Engineer: The target is a bacterial HTH hxlR-type domain-containing protein, and the site lies mostly along its helices.

Target sequence: MIMINKDKKVERKVGPQESARMVEVLVGCKWSLTVYQLLAAGINRPGEMVRKTHGLTTKVLNQCLKKNVEFGVLKKQSFAEIPPRVEYEVTELGEQFLSILNALEQLQQQINQAQ

Starting minibinder, 75 residues: SERERKIRQWKRIRQGYRDLRREVIAFLRAIEAANADDNDPESPVSRFLELRRFVIRYIERKIREIEEIIRRLRA

Here is the predicted structure of the unmutated complex.
């Protein structure tokens, strides 16, 4: 369940060791799982991501978002407003990648429950 | 019986890993096909493809562990 309380900051998401390591190595950013969680909750603007997340700076977030765009998991949308509005969303490739990550987590939970 | 229920449960988890393995292989093949011209070993896509064996090896290890659990339940 991914519920984000408006009054409570999100902590960095740490997935199962193999899943977290896979994302960290492939994308090169330890905040990627957290960004995906924020996007799933409808938080798609960098400023709001920073405000909602404990320990995340604008510089680190922007590096993470750039790497996810370069990898193809995210796409950036810019709108000509004053000030400019920037939003991110998951691509079709990204949805497939996230599906694999989610499946790994769910299967590990099933193992834990079966033991 | 309780033993039979547990065996069915572990078989379902094993099938989940088998299905995921198939999905991962298909996903990686699609990425390979779309990026056949990218030979840069440092690119994000090349790093992702390098880890395909890690992910598949991990899934196969889980399947083997589950098969051992089922075997012991049947003993």
């Amino acid at each position: 369940m991914i519920m984000i309380n408006k009054d409570k900051k999100v902590e960095r998401k740490v997935g199962p060791q193999e899943s977290a390591r896979m994302v960290e190595v492939l994308v090169g950013c330890k905040w990627s799982l957290t960004v995906y969680q924020l996007l799933a909750a409808g938080i798609n603007r960098p400023g709001e991501m920073v405000r909602k997340t404990h320990g995340l700076t604008t510089k680190v977030l922007n590096q993470c978002l750039k790497k996810n765009v370069e990898f193809g998991v995210l796409k950036k949308q810019s709108f000509a407003e004053i000030p400019p509005r920037v939003e991110y969303e998951v691509t079709e490739l990204g949805e497939q990648f996230l599906s694999i990550l989610n499946a790994l987590e769910q299967l590990q939970q099933q193992i834990n429950q079966a033991q | 019986s309780e033993r039979e229920r547990k065996i069915r449960q572990w078989k379902r988890i094993r099938q989940g890993y088998r299905d995921l393995r198939r999905e991962v292989i298909a996903f990686l093949r699609a990425i390979e096909a779309a990026n056949a011209d990218d030979n840069d070993p440092e690119s994000p896509v090349s790093r992702f493809l390098e880890l395909r064996r890690f992910v598949i090896r991990y899934i196969e290890r889980k399947i083997r562990e589950i098969e051992e659990i089922i075997r012991r339940l049947r003993a």

Analyst: All structures and binding outcomes here are computed, not measured in a lab.

Engineer: Each round mutates the incumbent, the best binder so far. Is p.Tyr17Phe with p.Asn35Asp likely to hurt the interaction?

Analyst: No, predicted binding stays about the same, so the start remains the incumbent. On the binder's first helix, Phe17 covers target Leu107 and Ile111 as tyrosine does, suggesting the hydroxyl is dispensable. Neither residue at binder position 35 makes steady contact.

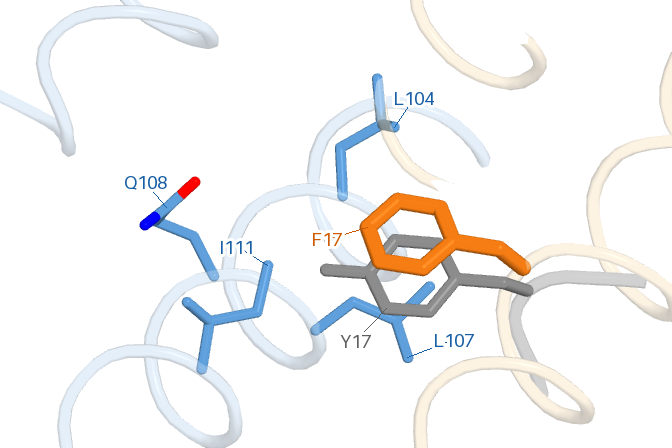
Binder p.Tyr17Phe, old side chain gray and new orange, with target Leu104, Leu107, Gln108 and Ile111 in blue. Throughout, dashed lines are the polar contacts of just the one model drawn; some don't hold up in repeat predictions, and the text doesn't count them.

Engineer: Does p.Trp10Leu with p.Tyr17Leu lose or gain affinity?

Analyst: It loses much of its predicted affinity. Binder Trp10 lies against target Ile111, Ala114 and Gln115, whereas leucine only grazes Ala114. Binder Leu17 also gives up target Ile111. Both smaller side chains may leave this patch poorly covered.

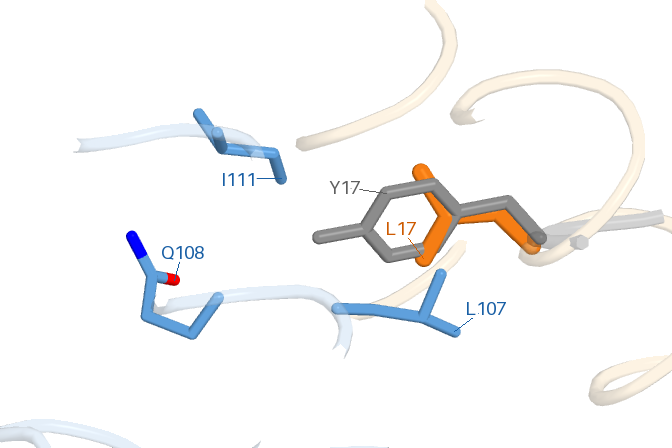
Binder p.Tyr17Leu with target Leu107, Gln108 and Ile111.

Engineer: Does binding survive p.Tyr17Ile and p.Phe54Glu intact?

Analyst: No, it is predicted to weaken. Binder Ile17 keeps target Leu107 but misses Ile111, perhaps lacking a ring's reach. On the second helix, position 54 goes from no steady contact to brushing target Arg21. Either mutation could contribute.

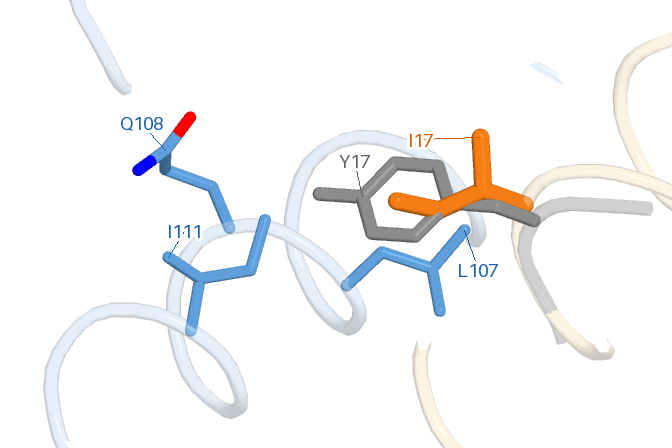
Binder p.Tyr17Ile with target Leu107, Gln108 and Ile111.

Engineer: Is binding worse or better with p.Gln9Ile and p.Val24Ile?

Analyst: Neither; the prediction hardly moves, and the incumbent stays. Binder position 9 loosens against target Ala114, while Ile24 meets target Ile100 as valine does, apparently with room for the extra carbon.

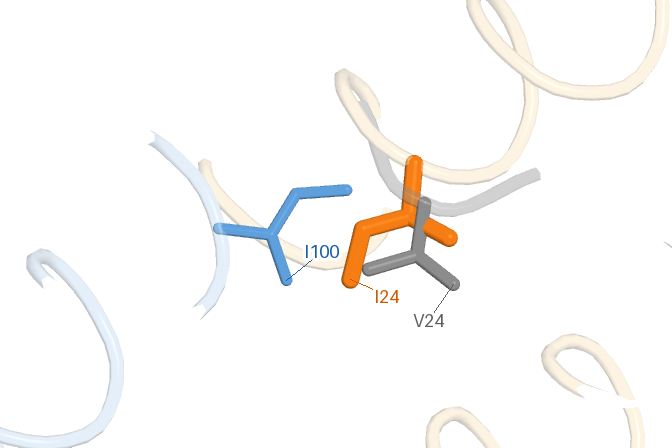
Binder p.Val24Ile with target Ile100.

Engineer: Are p.Gln9Tyr and p.Leu20Trp likely to hurt?

Analyst: Yes, modelled binding suffers badly, and the binder cannot be placed reliably. Its Leu20 normally nestles against target Ala103, Leu104 and Leu107, where tryptophan may be too bulky, though the tyrosine near target Ala114 could also matter.

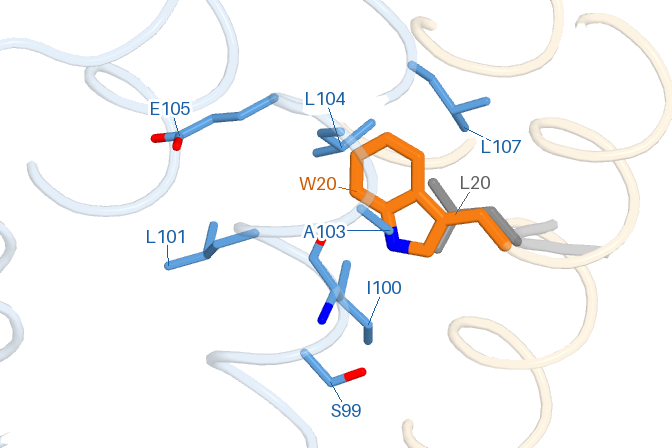
Binder p.Leu20Trp, laid onto the incumbent's pose, with target Ala103, Leu104 and Leu107.

Engineer: Does p.Ile13Leu with p.Phe27Lys lose or gain affinity?

Analyst: It gains predicted affinity and becomes the incumbent. Binder Leu13 retains target Gln110 and Ile111. Lys27 gives up phenylalanine's packing against target Leu93, Gln96 and Ile100, only skimming Gln96, which now hydrogen-bonds to binder Arg52. These contacts do not clearly explain the gain.

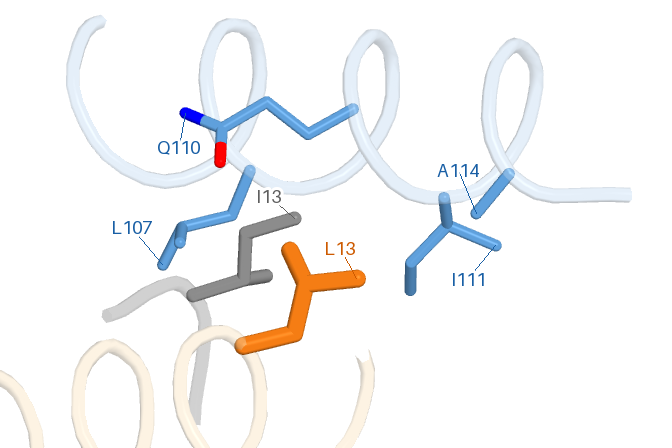
Binder p.Ile13Leu with target Leu107, Gln110, Ile111 and Ala114.

Engineer: Does binding survive p.Tyr17Phe and p.Leu51Glu intact?

Analyst: No, predicted binding weakens sharply, leaving no trustworthy pose. Since Phe17 is tolerated in the first round, suspicion falls on binder Glu51, which puts a charge where leucine meets the target's hydrophobic Leu26, Phe71 and Phe97.

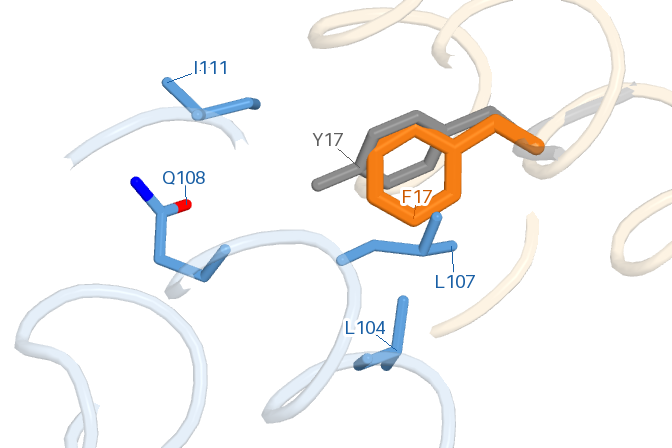
Binder p.Tyr17Phe, laid onto the incumbent's pose, with target Leu104, Leu107 and Ile111.

Engineer: Is binding worse or better with p.Val24Met and p.Lys62Phe?

Analyst: Far worse in the prediction, with the binder's placement uncertain. Phenylalanine cannot reproduce binder Lys62's salt bridge to target Glu18 or its hydrogen bond to target Gln108. Methionine, longer than valine, might also crowd target Ile100.

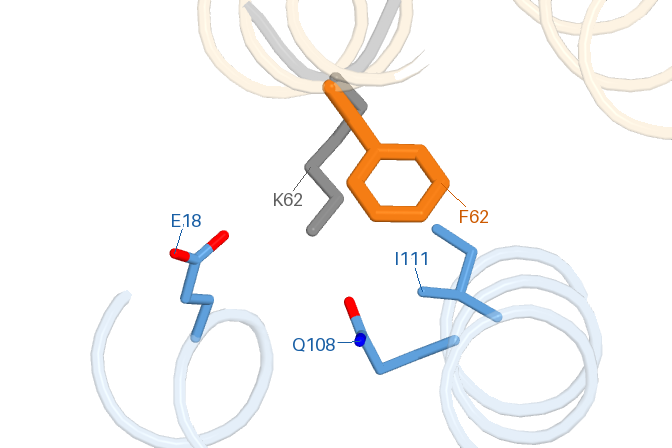
Binder p.Lys62Phe, laid onto the incumbent's pose, with target Glu18, Gln108 and Ile111.

Engineer: Are p.Gln9Met and p.Val55Asp likely to hurt?

Analyst: Yes, expected binding drops steeply, and no dependable pose emerges. In the incumbent, Gln9 touches target Ala114 and Val55 touches target Met22. Position 9 tolerates isoleucine, so a charge beside the nonpolar Met22 seems the likelier cause.

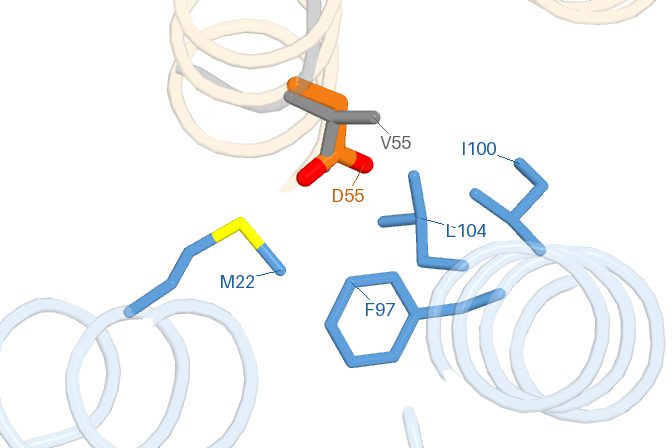
Binder p.Val55Asp, laid onto the incumbent's pose, with target Met22, Phe97, Ile100 and Leu104.

Engineer: Does p.Tyr17Leu with p.Leu51Tyr lose or gain affinity?

Analyst: It is predicted to lose heavily. Binder Leu17 lets go of target Ile111, and binder Tyr51 keeps target Leu26 and Phe97 but drops Phe71. The pose shifts, possibly because tyrosine fits poorly in leucine's space.

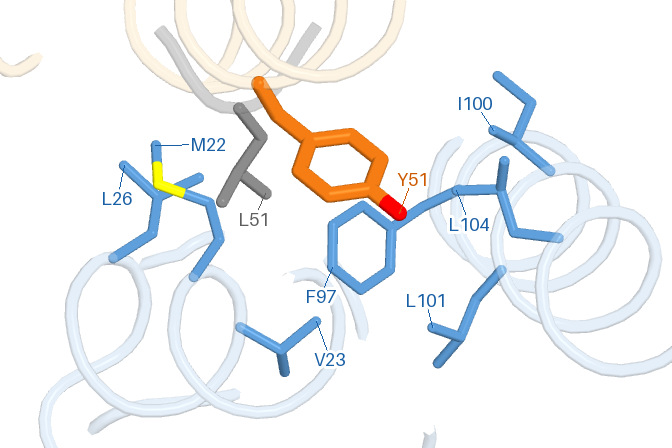
Binder p.Leu51Tyr with target Met22, Leu26, Phe97 and Ile100.

Engineer: Does binding survive p.Arg52Leu and p.Tyr58Asp intact?

Analyst: Yes, and predicted binding improves greatly, making this the incumbent. Binder Leu52 loses arginine's hydrogen bond to target Gln96 and most contact with Ile100. Binder Asp58 merely brushes target Met22, where tyrosine covers Glu18, Met22 and Leu104. Such losses do not explain the gain, though removing a charge beside target Ile100 might help.

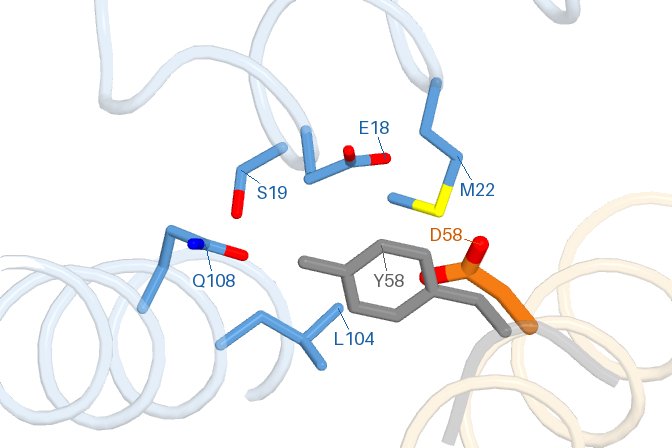
Binder p.Tyr58Asp with target Glu18, Met22, Leu104 and Gln108.

Engineer: Is binding worse or better with p.Phe54Gly and p.Asp58Tyr?

Analyst: Better, as modelled, and both carry forward. Binder Tyr58 again covers target Glu18, Met22 and Leu104, and hydrogen-bonds to Gln108 and the Ser19 backbone. Gly54 surrenders most of phenylalanine's contact with target Met22 and Leu26. Removing one ring may let the other settle, but their effects are not separated.

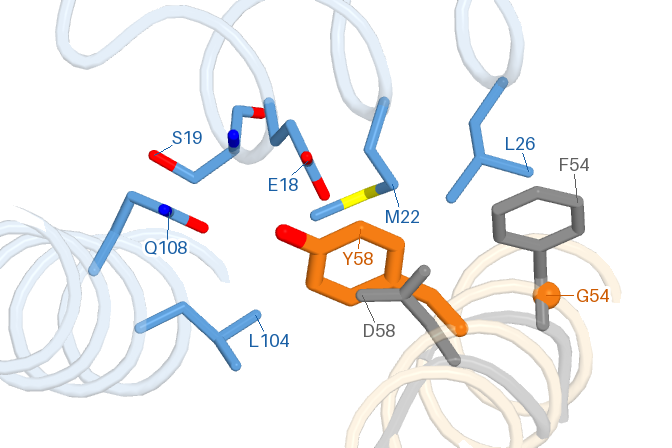
Binder p.Asp58Tyr and p.Phe54Gly with target Glu18, Ser19, Met22, Leu26, Leu104 and Gln108.

Engineer: Are p.Glu50Val and p.Leu52Met likely to hurt?

Analyst: No, computed binding is about level, and neither is kept. Binder position 50 loses a faint contact with target Phe71, while Met52 meets target Ile100 more fully than leucine, with no evident net benefit.

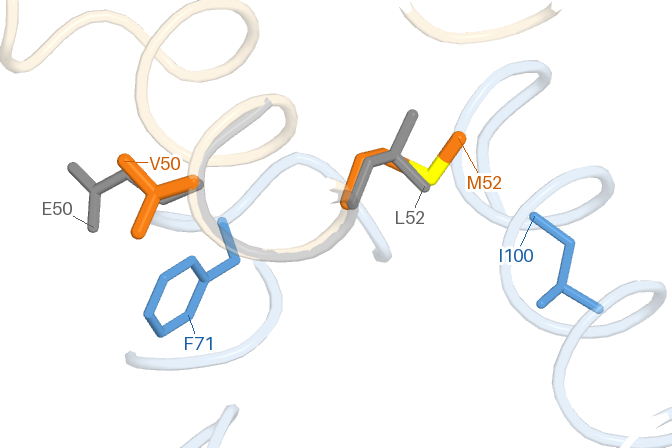
Binder p.Leu52Met and p.Glu50Val with target Phe71 and Ile100.

Engineer: Does p.Leu13Ile with p.Tyr17Phe lose or gain affinity?

Analyst: Neither gain nor loss is predicted, so the incumbent stands. Binder Ile13 keeps target Gln110 and Ile111, and binder Phe17 keeps target Leu104, Leu107 and Ile111. Similar shapes appear to do the same job.

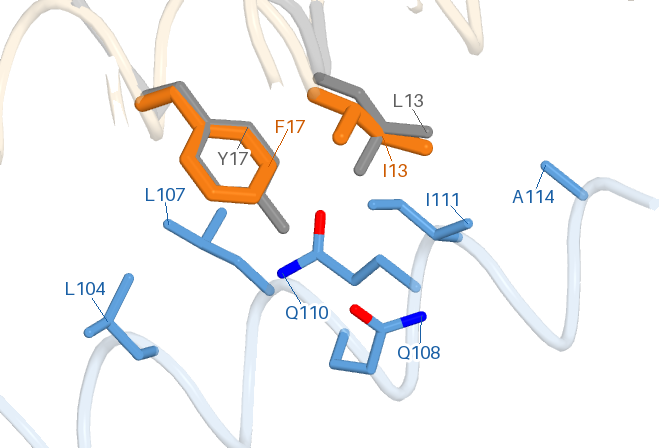
Binder p.Tyr17Phe and p.Leu13Ile with target Leu104, Leu107, Gln110 and Ile111.

Engineer: Does binding survive p.Tyr17Val and p.Val24Phe intact?

Analyst: No, modelled binding weakens. Binder Val17 holds target Leu107 but loses Leu104 and Ile111, again suggesting that a ring's reach matters. Binder Phe24 still meets target Ile100, though its bulk may carry a cost.

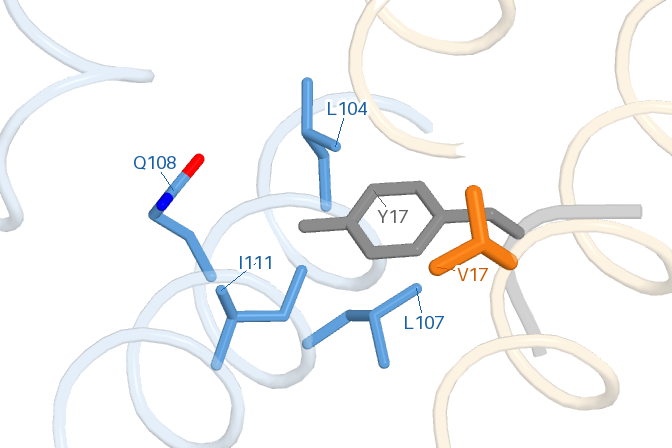
Binder p.Tyr17Val with target Leu104, Leu107 and Ile111.

Engineer: Is binding worse or better with p.Leu51Tyr and p.Gly54Ala?

Analyst: Much worse, by prediction. Binder Tyr51 loses target Phe71 while gaining Ile100 and hydrogen bonds to the Phe97 and Leu101 backbone. Binder position 54 trades a graze of target Leu26 for packing against Met22. Both Tyr51 variants fare badly, hinting that new bonds cannot offset a poor fit.

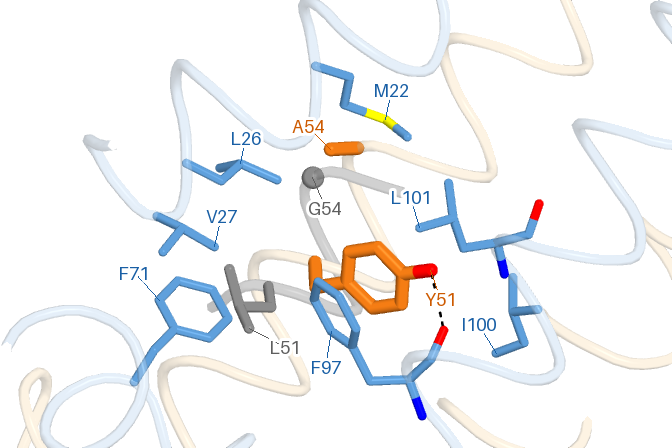
Binder p.Leu51Tyr and p.Gly54Ala with target Met22, Leu26, Phe71, Phe97 and Leu101.

Engineer: Which design ranks best overall?

Analyst: The one carrying p.Ile13Leu, p.Phe27Lys, p.Arg52Leu and p.Phe54Gly. It has a confidently modelled interface and far better predicted binding than the start.

Its sequence: SERERKIRQWKRLRQGYRDLRREVIAKLRAIEAANADDNDPESPVSRFLELLRGVIRYIERKIREIEEIIRRLRA

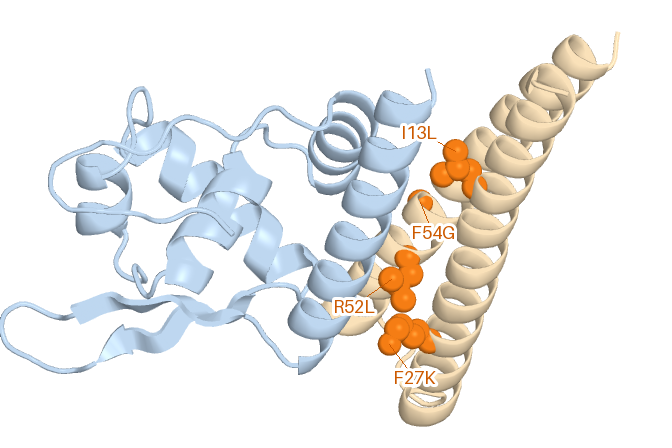
The final complex, target pale blue and binder pale orange, with side chains that differ from the start as orange spheres.

Engineer: What does this target want from a binder?

Analyst: On the binder's first helix, the predictions favor hydrophobic cover for the target stretch from Ile100 to Ala114: tryptophan at 10, leucine or isoleucine at 13, tyrosine or phenylalanine at 17, leucine at 20, and valine or isoleucine at 24.

On the second, they favor Leu51 against target Leu26, Phe71 and Phe97, with binder Phe48 alongside, and leucine or methionine at 52. They also favor binder Tyr58 paired with Gly54, and Lys62 reaching target Glu18 and Gln108.

Because the mutations come in pairs, each preference is an inference. Still, the predictions argue against acids at binder positions 51 and 55, smaller aliphatic residues at 10 and 17, and bulky rings at 20, 51 and 62.